The target is a 4'-phosphopantetheinyl transferase domain-containing protein from the fungal order Pleosporales, and the sequence used may be a single domain of it. Its site is largely helical, with some strand and loop, and consists of a hydrophobic patch bordered by charged, mostly basic residues. Every structure and binding effect described here is predicted by computation rather than measured.

Target sequence: MAPRLFPHALRVGTDICNISRVRRLITRKGDDLSFLNRFTKRVLTEPECIYFWERFGPHRDIHLKLDNVSEFLAGRFAAKEAIRKACNLGQLERGLQSIMILPVTSSPPAECQSSRPQGLVLDNPYVSTPAAGRVRKKREPATPNDELLPTSVDHLDGQLCEISISHDGDFATAVALVPNTEH

Starting design: RRISVEELIEIVREFLRSAPSSKEERKEFFEFFKEAFKDFDFSEFSEFEEEVEELFKEAYEKNDEEFNEFLDDFYIDLFFFQLRMDSIRRERNQ

The starting design, a 94-residue minibinder, meets the site mainly through its fourth helix. Binder Y75, I76, F79 and F80 cover a patch formed by target L25, F35, F39 and V43, while binder E53, E69, D72, D73 and D77 pair with target R28, K29, R38 and R42. Each candidate mutates the binder and is compared with the reference, the best design so far, which is initially the starting design.

The first candidate models D72G, which appears to impair binding. Binder D72 forms salt bridges with target K29 and R38 and rests against F35 and R38. Glycine only grazes the latter pair, and binder I76 also loses contact with F35. The lost charge pairing probably accounts for the decline, perhaps with a contribution from glycine's poor helix propensity.

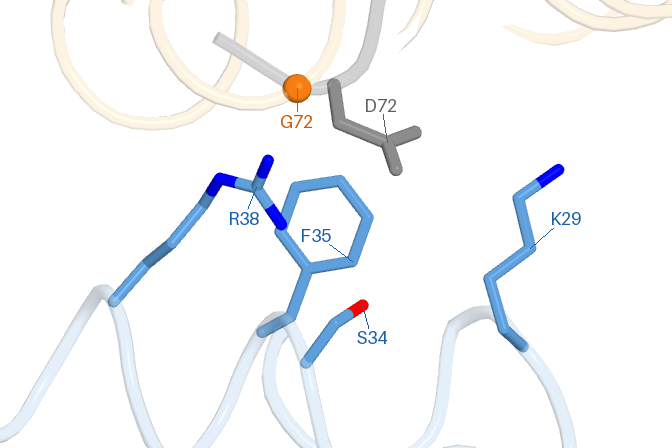
D72G beside target K29, F35 and R38, with the old side chain in gray, the new one in orange and target residues in blue. The close-ups each come from a single predicted structure, whose polar contacts are dashed; the text counts only contacts that most of the models share.

Per the model, S87T+I88V probably does not alter affinity. Near the end of the fourth helix, S87 hydrogen-bonds to target E81, whereas threonine bonds to target D15 and lies against K85. Valine gives up the contact of I88 with target Q91. One hydrogen bond replaces another, which may explain the even result, and the reference stands.

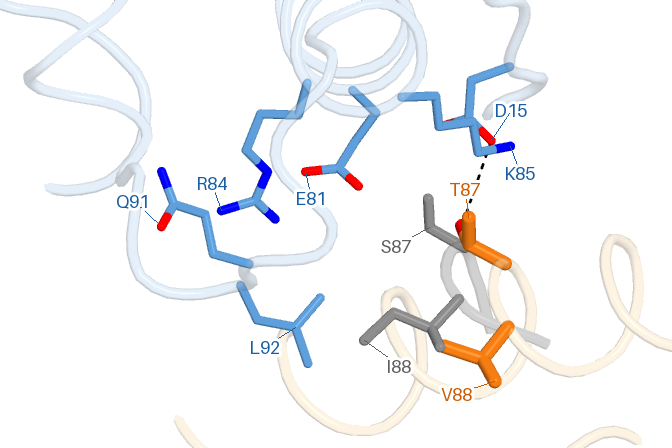
S87T+I88V with target D15, E81, K85 and Q91.

Set against the reference, E69R is predicted to be equivalent. The glutamate's salt bridge to target R38 disappears, and the arginine scarcely reaches that residue. The bridge thus seems dispensable, possibly because binder D72 and D73 also engage R38. The mutation is not kept.

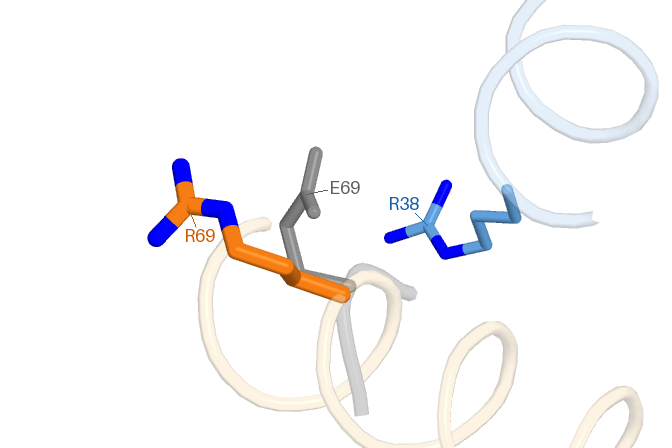
E69R next to target R38.

The binder is next changed by L83W+I88K, with no net effect on computed binding. L83 touches target F77, and the larger tryptophan reaches C17 and R21 as well. Lysine at 88 finds no lasting partner, while binder R84 and S87 lose some packing against the target. Gains and losses may cancel, and neither mutation is retained.

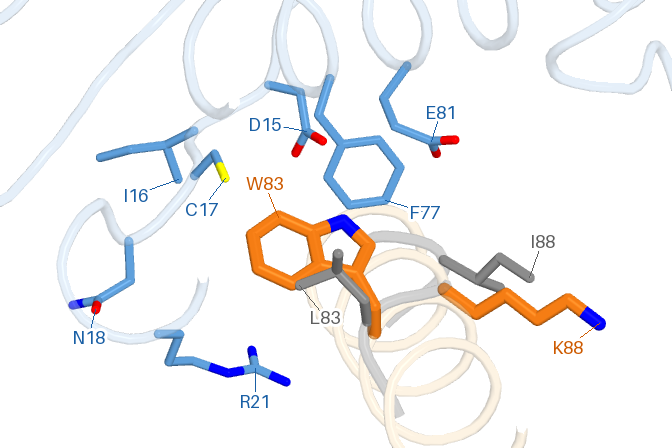
L83W+I88K with target C17, R21, F77 and E81.

According to the prediction, the I76V+L83H variant binds better than the reference. The smaller valine keeps contact with target F35 and R38 and exchanges L25 for R42. Histidine preserves the leucine's contact with target F77, adds C17 and hydrogen-bonds to D15, so its polar ring plausibly suits this junction of aromatic and acidic surface. Target R21 now pairs with binder E49 instead of D86, and binder F79 reaches target V22. Neither mutation is tested alone, so the credit belongs to the pair, which becomes the new reference.

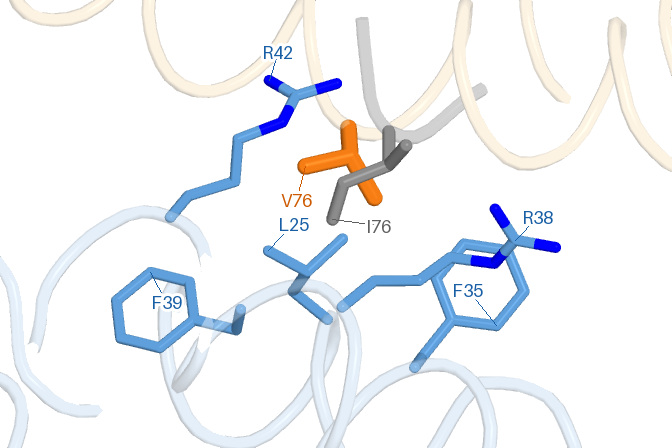
I76V among target L25, F35, R38, F39 and R42.

With R13E+D77L modeled on this reference, binding appears to suffer. Position 13, in the first helix, has no sustained target contact with either side chain. Leucine at 77 trades the aspartate's salt bridge to target R42 for a contact with E93, and the bridge between binder E49 and target R21 also goes. This candidate alone cannot apportion the loss between its mutations.

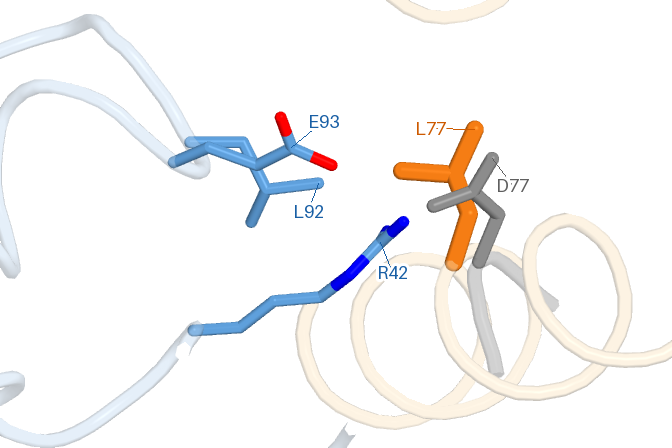
D77L with target R42, L92 and E93.

D77L by itself, the model indicates, probably lowers affinity. Leucine only brushes target R42, where aspartate forms a salt bridge, and the bridge from binder E49 is again absent. Both leucine-bearing candidates suggest that a hydrophobic side chain is a poor substitute for an acid facing this arginine.

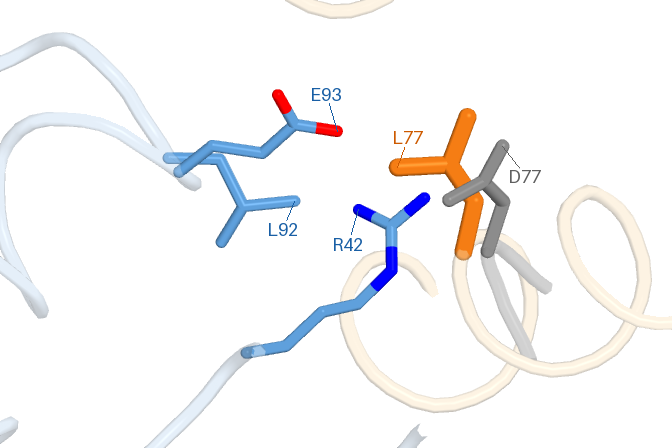
D77L alone, near target R42, L92 and E93.

R13E alone, compared with the reference, is predicted to be weaker. Neither residue engages the target, and the only loss at the interface is the packing of binder R84 against the target's own R84. The contacts offer little explanation, although the charge reversal might disturb the binder's fold.

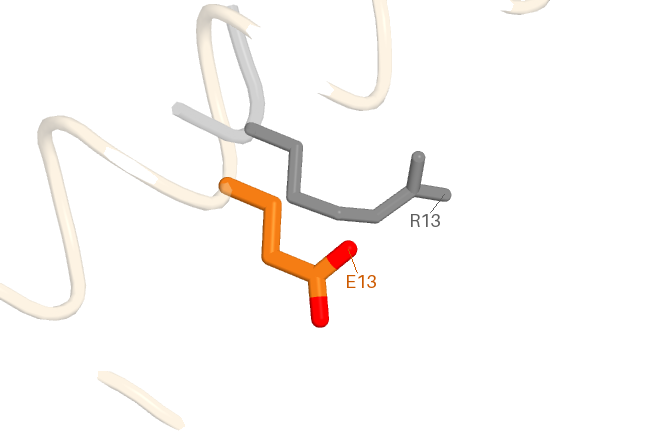
R13E, with no target residue close enough to be drawn.

When the binder is changed by F80R, what follows is a predicted impairment. F80 nestles among target F39, V43, F77 and R42. Arginine retains the last two but abandons F39 and V43, and it brings a positive charge close to R42. Lost hydrophobic burial and electrostatic repulsion probably outweigh the new contacts of binder V76 with target F39 and binder S87 with target D15.

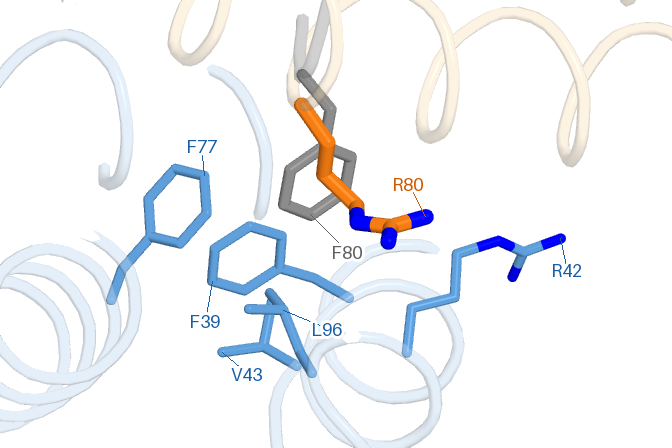
F80R among target F39, R42, V43 and F77.

The Q82E variant is predicted to bind no differently from the reference. Glutamine hydrogen-bonds to target R21, and glutamate turns this into a salt bridge. However, binder E49 loses its own bridge to R21, and binder R84 loses one to target E81. The new acid may simply take over the role of E49, and the mutation is not adopted.

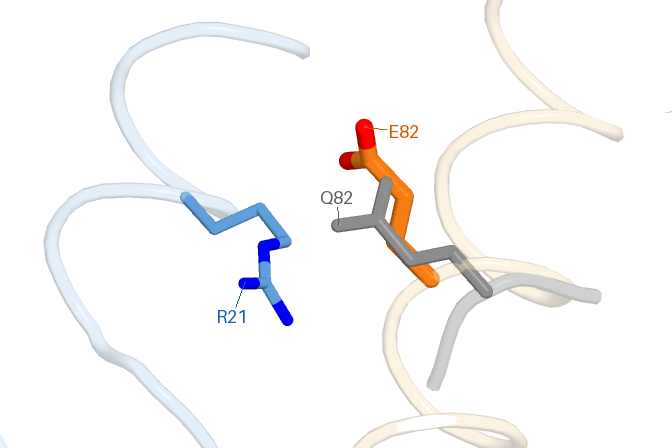
Q82E facing target R21.

Here D72G is modeled on the I76V+L83H background, and it appears to weaken binding. As before, the salt bridges to target K29 and R38 vanish and little contact with F35 remains. The same result in two backgrounds supports a real role for this aspartate in the modeled complex.

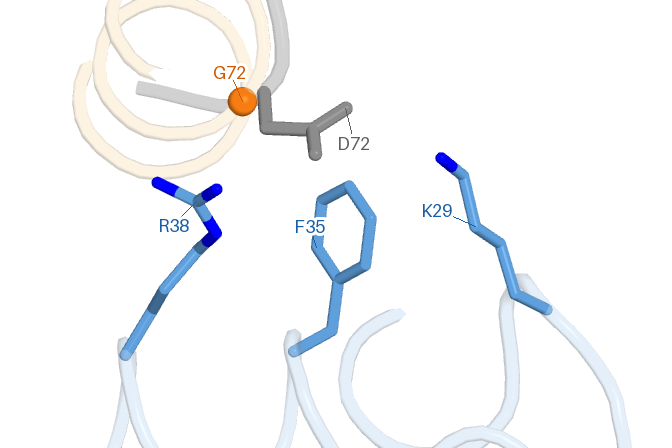
D72G in the I76V+L83H background, with target K29, F35 and R38.

In the model, F79D probably reduces affinity. The phenylalanine spans target R21, V22, L25 and F39. Aspartate gains a salt bridge and a backbone hydrogen bond with R21 and still touches L25, but it leaves V22 and F39, while binder E49 loses R21. Charge pairing at the edge seems unable to compensate for removing an aromatic ring from the hydrophobic patch.

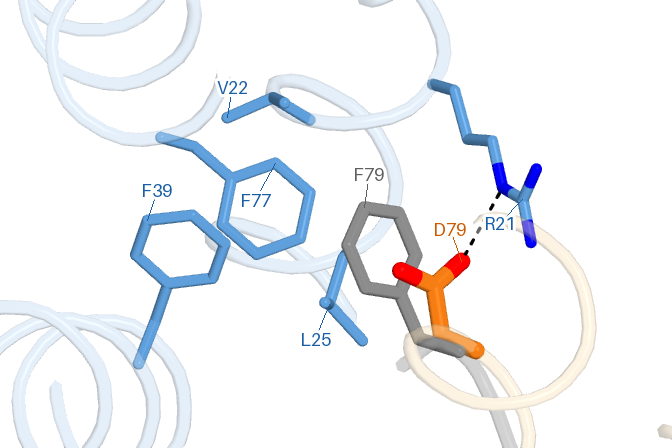
F79D with target R21, V22, L25 and F39.

E69K, measured in the computation against the reference, is predicted to be stronger. Lysine gives up the salt bridge to target R38 and makes only marginal contact, with no gain elsewhere. Arginine lost the same bridge without benefit, albeit in the starting background, so positive charge alone is not an established cause, and the contacts leave the improvement unexplained. E69K joins I76V+L83H in the reference.

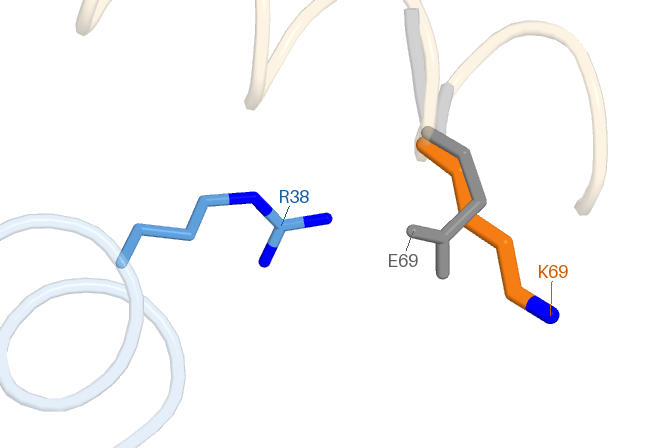
E69K next to target R38.

Changing the binder by L16V+D86E leads to impaired binding in the prediction. Neither position holds a steady target contact in this background, before or after mutation. Salt bridges are nevertheless lost between binder E49 and target R21 and between binder R84 and target E93. An indirect shift in the binder is possible, but it cannot be assigned to either mutation.

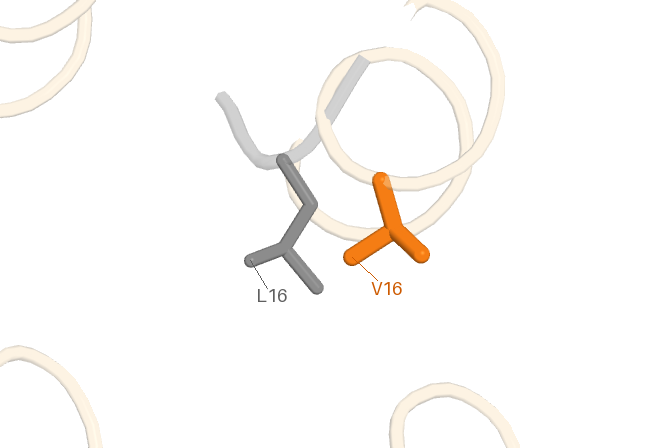
L16V, with no target residue near enough to appear.

According to the prediction, R13E on the reference containing E69K binds far worse. Position 13 remains out of contact with the target, and the only interface change is loss of the bridge from binder R84 to target E93. That hardly explains so large a decline, but every candidate carrying R13E fares worse, which hints at an indirect role for the arginine.

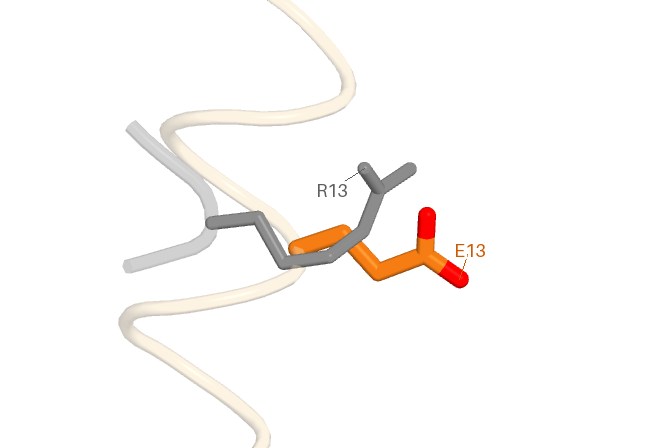
R13E in the background containing E69K, with no target residue close enough to be shown.

The best design overall carries E69K+I76V+L83H. It is predicted to bind far better than the starting design, and its interface is modeled with confidence.

Final design: RRISVEELIEIVREFLRSAPSSKEERKEFFEFFKEAFKDFDFSEFSEFEEEVEELFKEAYEKNDEEFNKFLDDFYVDLFFFQHRMDSIRRERNQ

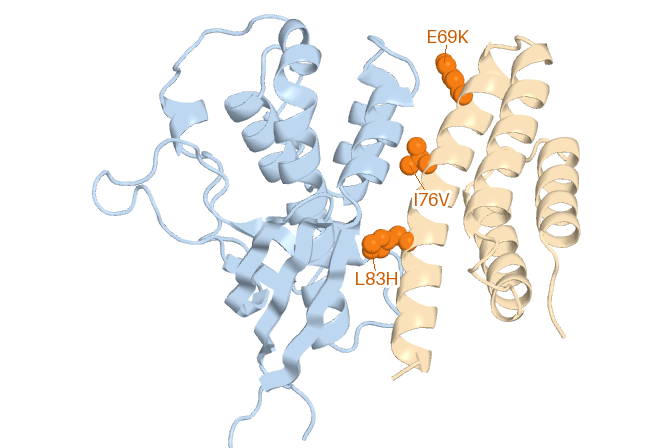
The final complex, with the target in pale blue, the binder in pale orange and the side chains that differ from the start as orange spheres.

For this target, the predictions favor a helix that lays hydrophobic side chains on the central patch and presents acids to its basic rim. Binder F79 and F80 supply aromatic rings for target V22, L25, F39, V43 and F77, and the charged replacement tried at each position lowers predicted affinity. Binder D72 and D77 supply the acids for target K29, R38 and R42. Binder Y75, E53 and D73 also hold the interface in the final model, though they are never mutated. A small hydrophobic valine at 76 and a histidine at 83, hydrogen-bonded to target D15, are favored as a pair.

Further salt bridges are not automatically an advantage in these models: an acid at 82 adds nothing, and lysine is preferred to glutamate at 69 for reasons the contacts do not reveal. Positions 87 and 88 appear tolerant of the changes tried. The predictions argue against charge at 79 and 80, against removing the acids at 72 and 77, and against glutamate in place of binder R13, even though that residue makes no lasting contact with the target.